Nanobody recognition of an ArsC family transcriptional regulator

A site built from the end of a helix, short strands and loops poses a mixed chemical problem: a binder must cover hydrophobic side chains while finding partners for the exposed backbone groups and acids beside them. A nanobody faced such a site near the C-terminus of its target, an ArsC family transcriptional regulator from Gammaproteobacteria. All structures and binding effects described here were predicted by computation, not measured in a laboratory.

Target: MKMYGIPNCDTVRKARKFLESHDIDYEFHDFKKQGLDIDTIQTWLNKQPLDTLVNKRSTSWKQLSDEQKAALTSGSDLSVLTEMPTLIKRPVLEINASLLIGFSQAEYEELLN

Starting nanobody: QVQLVESGGGLVQAGGSLRLSCAASRRGVDLYVMAWFRQAPGKEREFVAKINFIAKKTTYGDSVKGRFTISRDNAEYLVYLQMDSLKPEDTAVYYCAARDEVGDLRYLSNVNYWGQGTQVTVSS

Predicted starting complex, target first:
Amino acid sequence: MKMYGIPNCDTVRKARKFLESHDIDYEFHDFKKQGLDIDTIQTWLNKQPLDTLVNKRSTSWKQLSDEQKAALTSGSDLSVLTEMPTLIKRPVLEINASLLIGFSQAEYEELLN
Amino acid sequence: QVQLVESGGGLVQAGGSLRLSCAASRRGVDLYVMAWFRQAPGKEREFVAKINFIAKKTTYGDSVKGRFTISRDNAEYLVYLQMDSLKPEDTAVYYCAARDEVGDLRYLSNVNYWGQGTQVTVSS
């Protein structure tokens, strides 16, 4: 199980606290310090749509050019996600064949079944 | 893929104990949860116990709570069902089950992999 995010993010802290309080082992990937490769992002997009992965209401999204937004939406150029990982909703949790995006108490409680 | 092999079934007197084992062989597939189900003659297959490998959490069917214990070997995908205080009503074929993604393995529709089953017979 691998969690991706930024450690100071509120949703990331909540998600980490949930896993740790239930004695669930996970690897944490700080994508601001360690980066994020395009192959990982493509793997996520095979499981979840772009609108689920990216926060289009974020300041980072509003800073994109129309060309960057169009390239991202079409899938022709995803490189902006590696350059501005703050576009990505946090955390991203990879668990077996499943992918959870953001933090929801209800979704994380399903991990306990 | 995943193959499940049960062992440890047999004949035992009421009040006795048995320990079932399920060995999972897997290639490139991580298991999320493993479970035991049982089927008595003329009855539907029913949930007995499960162990969640991620949450390290066990869950039991109401009819076996306090008598059965599910556990795992830390080094392997080897799961045990310790059955104590056995009753004639526990007579059934016991099946190992597994799931490789998030989901509730109490339900038959959520089982990804089945074993062949092992017979447990409890005599009065």

Numbering is sequential along each chain, not by an antibody scheme. Each trial mutated the template, meaning the best nanobody so far.

1. The mutations Y to R at position 32 and K to V at position 50 scored far below the starting template. In CDR1, Y32 had rested against target I95 and hydrogen-bonded to the backbone of target E110 and L111. In CDR2, K50 had bonded to the backbone of target N113, which a valine side chain cannot do. The variant could not be placed reliably, and neither mutation could be singled out.

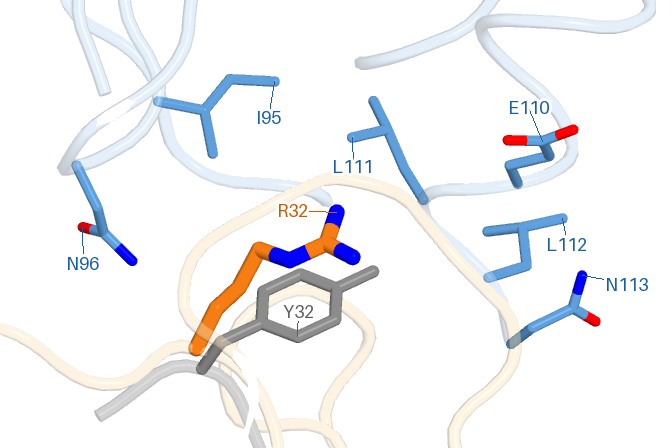
Y to R at position 32 is shown near target I95, N96 and E110 to N113, with the old side chain gray, the new one orange and target residues blue. Throughout, dashed lines are the polar contacts of just the one model drawn; the text counts only contacts that most of the models share.

2. With V to E at position 33, predicted affinity rose, and the variant became the template. V33 had made no lasting contact, whereas E33 grazed target N113. Nearby contacts shifted, with binder K57 gaining a hydrogen bond to the backbone of target L112. A polar residue may have better suited the target's exposed chain end.

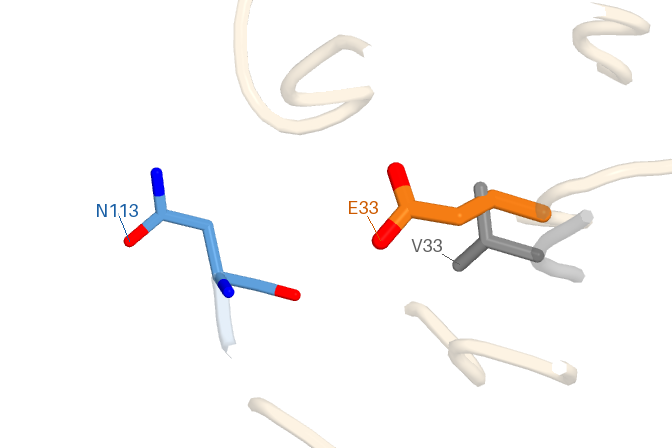
V to E at position 33 is shown beside target N113.

3. Combining Y to P at position 32 with E to D at position 33 was predicted to weaken binding, and the template stayed. P32 lost the tyrosine's packing and its hydrogen bond to target L111, while D33 still grazed target N113. Binder L31 also lost its backbone bond to target N96, suggesting a disturbed CDR1 loop.

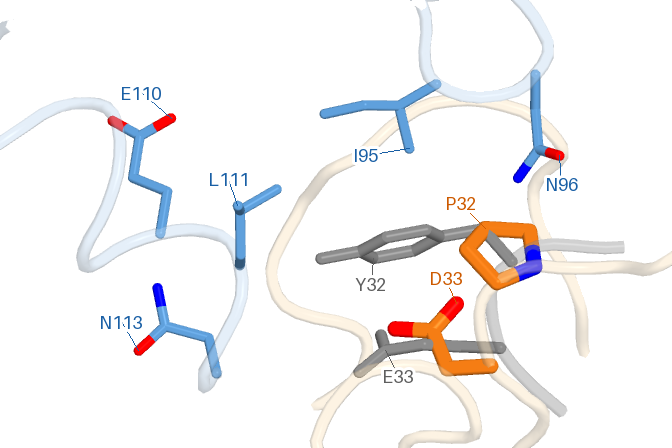
Y to P at position 32 and E to D at position 33 appear with target I95, N96, L111 and N113.

4. D to N at position 100 and V to I at position 102 together scored above the template and were carried forward. In CDR3, binder N100 preserved a backbone-to-backbone hydrogen bond with target A97. I102 kept the valine's contacts with target I95, S98 and L111 and also reached target L100. Fuller hydrophobic packing was a plausible cause, although the mutations were not separated.

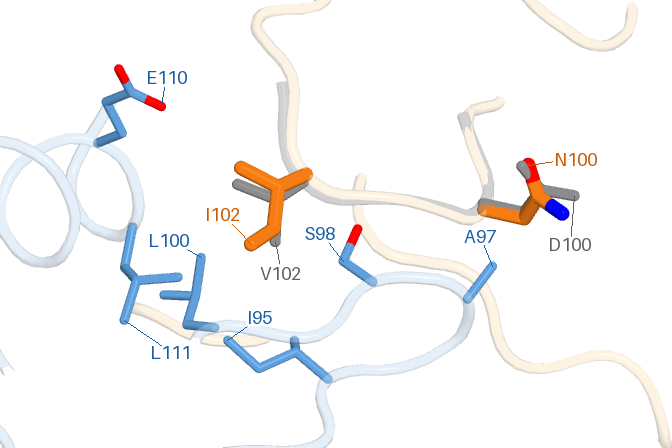
D to N at position 100 and V to I at position 102 appear with target I95, A97, S98, L100 and L111.

5. D to E at position 104 was predicted to be very harmful and was discarded. Both acids made only marginal contact with target N113, and binder Y32 and I102 even gained contacts with target E110. The contacts did not explain why one extra methylene cost so much.

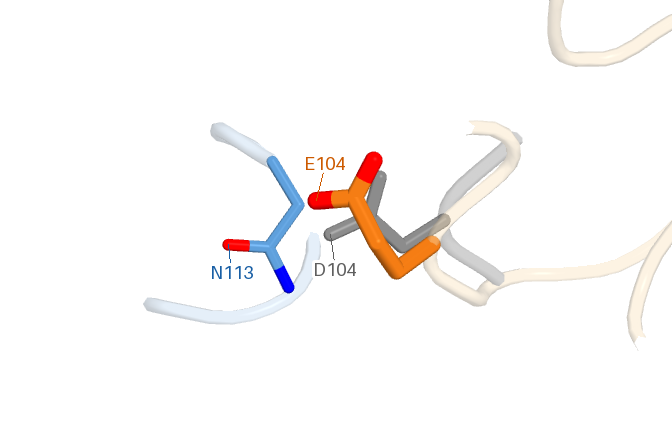
D to E at position 104 is shown beside target N113.

6. Y to R at position 32, now alone, scored far below the template. R32 hydrogen-bonded to the backbone of target E110 and L111 but no longer covered target I95, and binder E101 lost its packing against target A97. A long, charged side chain may have been poorly accommodated beside the hydrophobic patch.

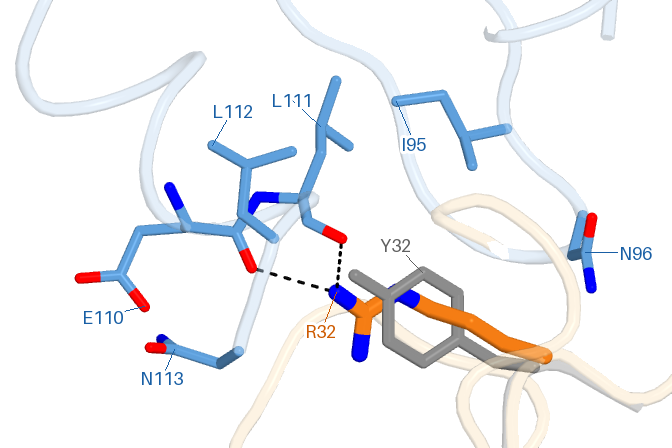
Y to R at position 32 is shown near target I95, N96 and E110 to N113.

7. With D to G at position 30, K to Y at position 56 and D to I at position 104, predicted affinity fell sharply. The two aspartates had only skimmed the target, but K56 had formed a salt bridge with target D25 and a hydrogen bond to the backbone of target D23. Tyrosine could not supply that charge, though no dependable complex emerged to show which change mattered.

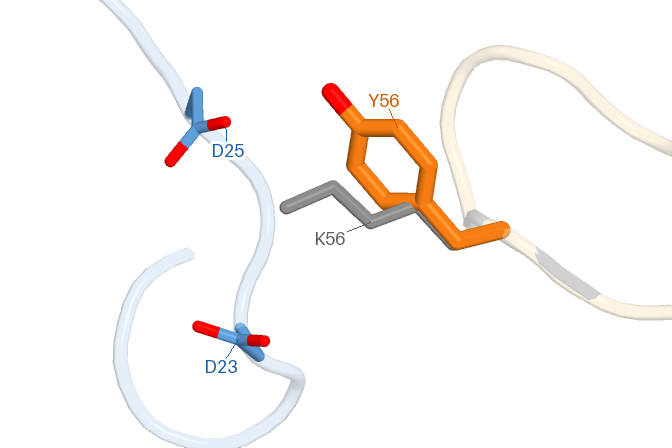
K to Y at position 56 is laid onto the template's pose near target D23 and D25.

8. R to N at position 106 was predicted to weaken binding and was not kept. The arginine had just reached target N113, whereas the shorter asparagine made no persistent contact. Its positive charge may have complemented this acidic region of the target.

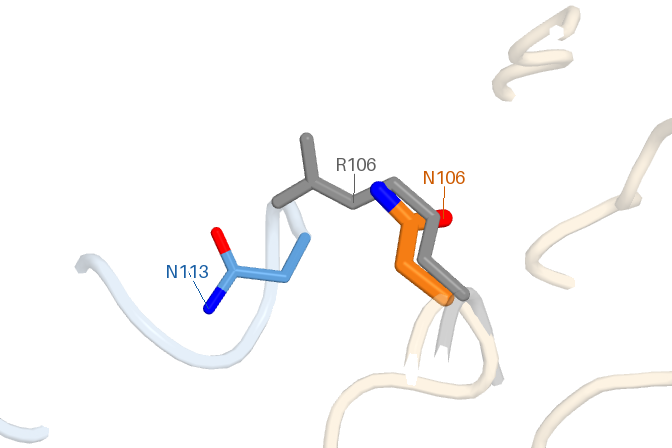
R to N at position 106 is shown beside target N113.

9. N to P at position 52, I to L at position 54 and R to E at position 106 scored far below the template. N52 had hydrogen-bonded to the backbone of target L111 and N113, and I54 had lain against target M1 and I95. The set removed a donor, reshaped a hydrophobic side chain and reversed a charge, leaving the binding geometry uncertain.

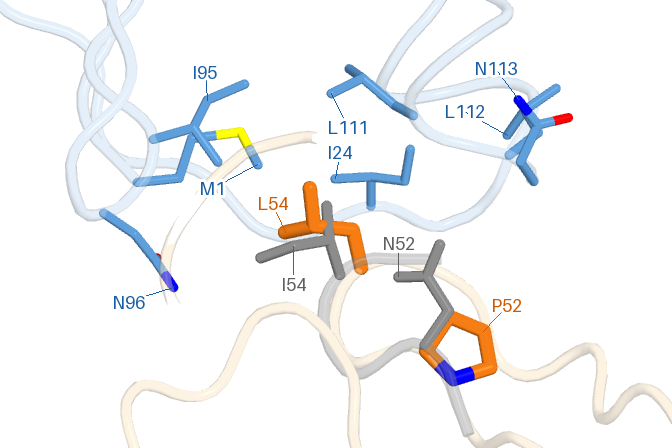
N to P at position 52 and I to L at position 54 are laid onto the template's pose near target M1, I95, L111 and N113.

10. V to E at position 29 with D to G at position 30 was predicted to be harmless but no real gain, so the template stayed. E29 found a new contact with target A97, and G30 remained at the fringe of target N96. This stretch of CDR1 appeared tolerant.

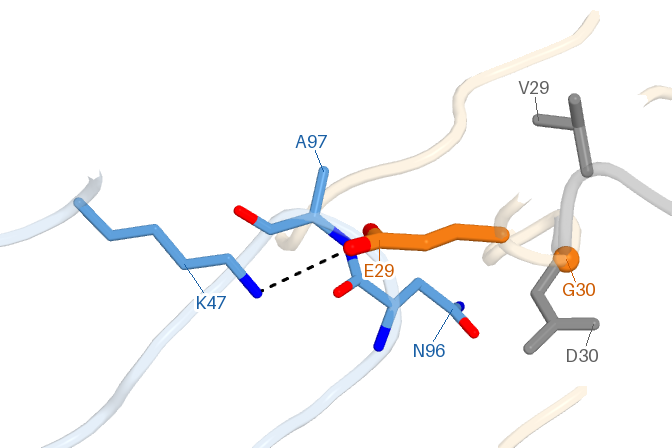
V to E at position 29 and D to G at position 30 appear with target K47, N96 and A97, with the template laid onto the new pose.

11. After L to D at position 31, predicted affinity fell. D31 kept the backbone hydrogen bond to target N96 and added packing there, but binder Y32 and I54 both lost contact with target I95. The leucine, which was retained, may have helped to position its neighbours.

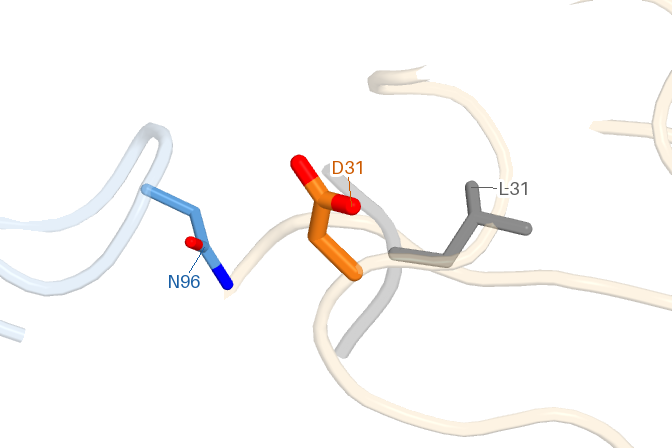
L to D at position 31 is shown beside target N96.

12. D to Q at position 30 and A to N at position 55 were together predicted to weaken binding greatly. D30 had been peripheral, whereas the methyl group of A55 had sat against target L112. A larger, polar residue may have fitted badly there, but the variant gave no trustworthy structure to confirm this.

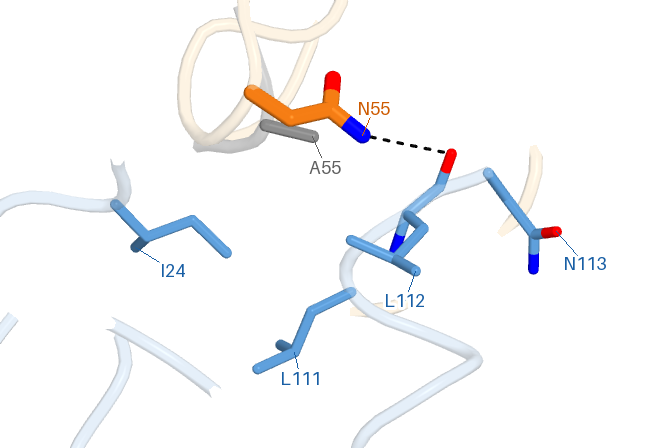
A to N at position 55 is shown near target I24 and L111 to N113.

13. E to L at position 33 with K to Q at position 50 scored far below the template. L33 still brushed target N113, but Q50 lacked the lysine's hydrogen bond to that residue's backbone. New contacts by binder Y32 and I102 did not compensate, suggesting that polar recognition of the chain end mattered.

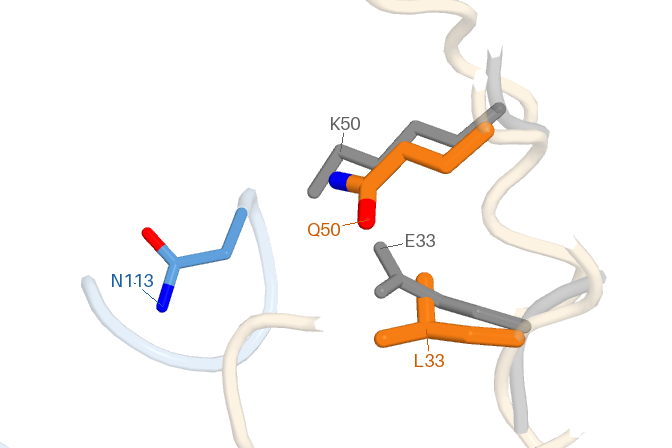
E to L at position 33 and K to Q at position 50 appear with target N113.

14. D to T at position 30, A to R at position 55 and D to E at position 104 were predicted to be very harmful as a set. No reliable binding mode was found. Arginine may have crowded target L112, where alanine had fitted, but E104 had already been damaging alone.

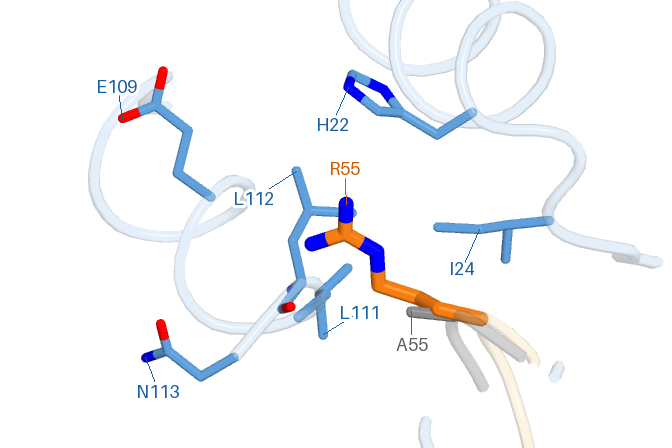
A to R at position 55 is laid onto the template's pose near target H22, I24, E109 and L112.

15. L to N at position 31 scored below the template. N31 lost the backbone hydrogen bond to target N96 and kept only a glancing contact. Since neutral asparagine and charged aspartate both fell short, the loss of leucine's hydrophobic bulk was a likelier common cause than charge.

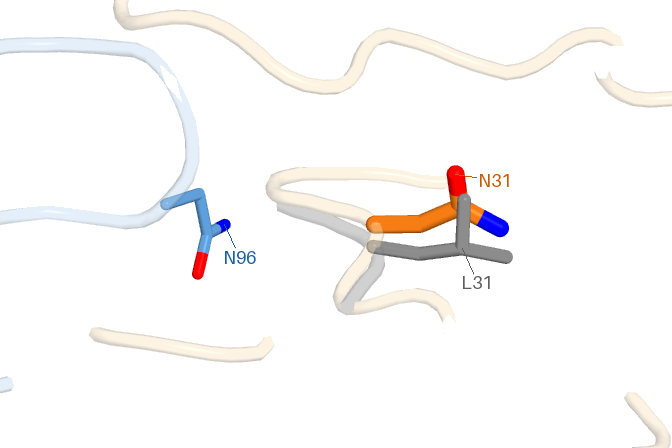
L to N at position 31 is shown beside target N96.

16. With A to P at position 55, predicted affinity fell steeply. Alanine had nestled against target L112, while the proline variant had no well-defined position on the target. The ring may have crowded that contact or distorted the CDR2 backbone.

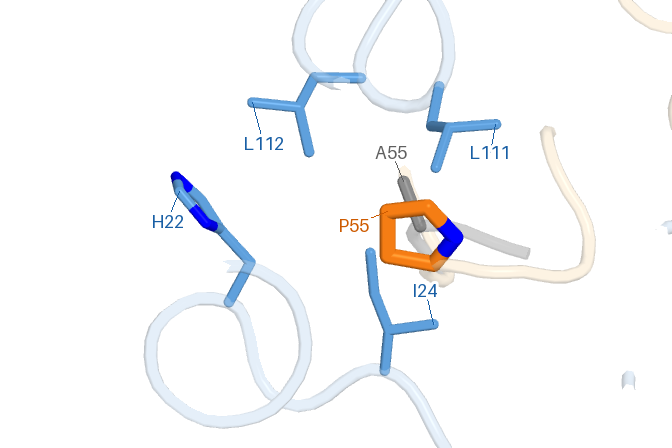
A to P at position 55 is laid onto the template's pose near target H22, I24, L111 and L112.

17. Y to A at position 32, I to V at position 102 and D to Q at position 104 scored far below the template. A32 merely grazed target N96, V102 retained only target L111 as a packing partner, and Q104 lost touch with target N113. The interface thinned at every mutated position, so no single cause stood out.

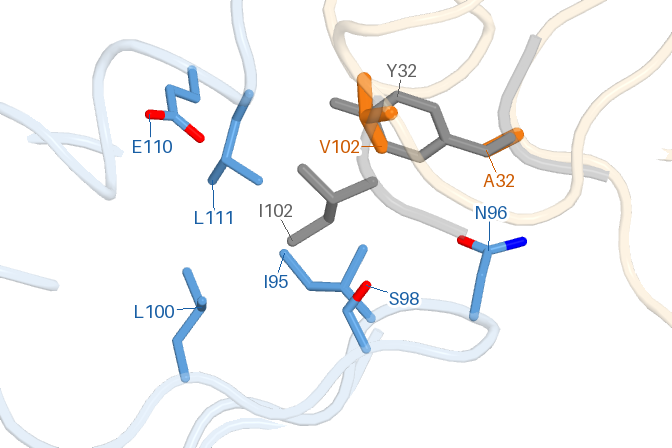
Y to A at position 32 and I to V at position 102 appear with target I95, N96, S98, L100 and L111.

18. D to G at position 30, Y to N at position 32 and E to Q at position 33 were predicted to strengthen binding and were adopted. G30 stayed peripheral, N32 traded the tyrosine's contacts for a hydrogen bond to target N96, and Q33 bonded to the backbone of target N113. Binder I54 and I102 gained packing against target I24 and E110, respectively, while binder K57 and E101 lost contacts. Well-placed amides apparently made the aromatic ring dispensable, though no mutation could be credited alone.

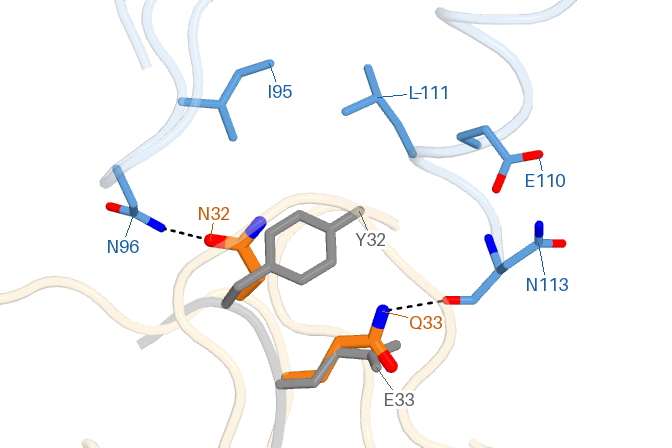
Y to N at position 32 and E to Q at position 33 appear with target I95, N96, E110, L111 and N113.

This last variant was the best overall and scored far above the starting nanobody. It carried G30, N32, Q33, N100 and I102, and its interface was predicted with confidence.

Final nanobody: QVQLVESGGGLVQAGGSLRLSCAASRRGVGLNQMAWFRQAPGKEREFVAKINFIAKKTTYGDSVKGRFTISRDNAEYLVYLQMDSLKPEDTAVYYCAARNEIGDLRYLSNVNYWGQGTQVTVSS

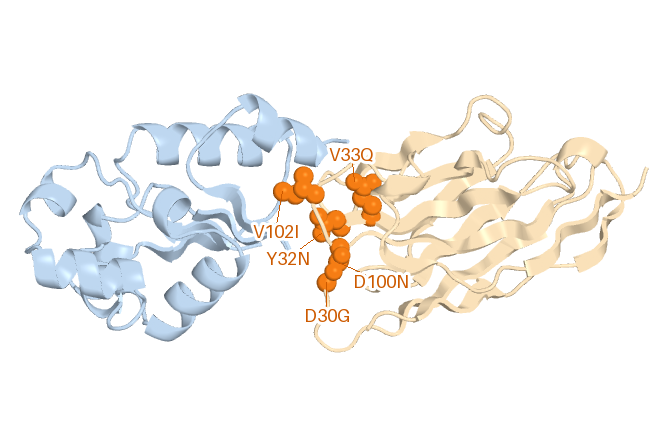
The final complex is shown with the target pale blue, the binder pale orange and the side chains that differ from the start as orange spheres.

The predictions favored a binder with a hydrophobic centre and a polar rim. Branched aliphatic side chains formed the centre, with I54 on target M1, I24 and I95, and I102 on target I95, L100 and L111, while the small A55 fitted against target L112. Hydrogen-bond donors Q33, K50 and N52 held the backbone at the target's C-terminus, N32 paired with target N96, the backbone of N100 met target A97, and the cationic K56 bridged to target D23 and D25.

The predictions also favored keeping binder L31, D104 and R106, despite their modest contacts. They disfavored arginine at position 32, proline at 55, glutamate at 104 and small polar residues at 31. Less certainly, because the evidence came from combined mutations, they disfavored enlarging A55 or replacing K50, N52 or K56.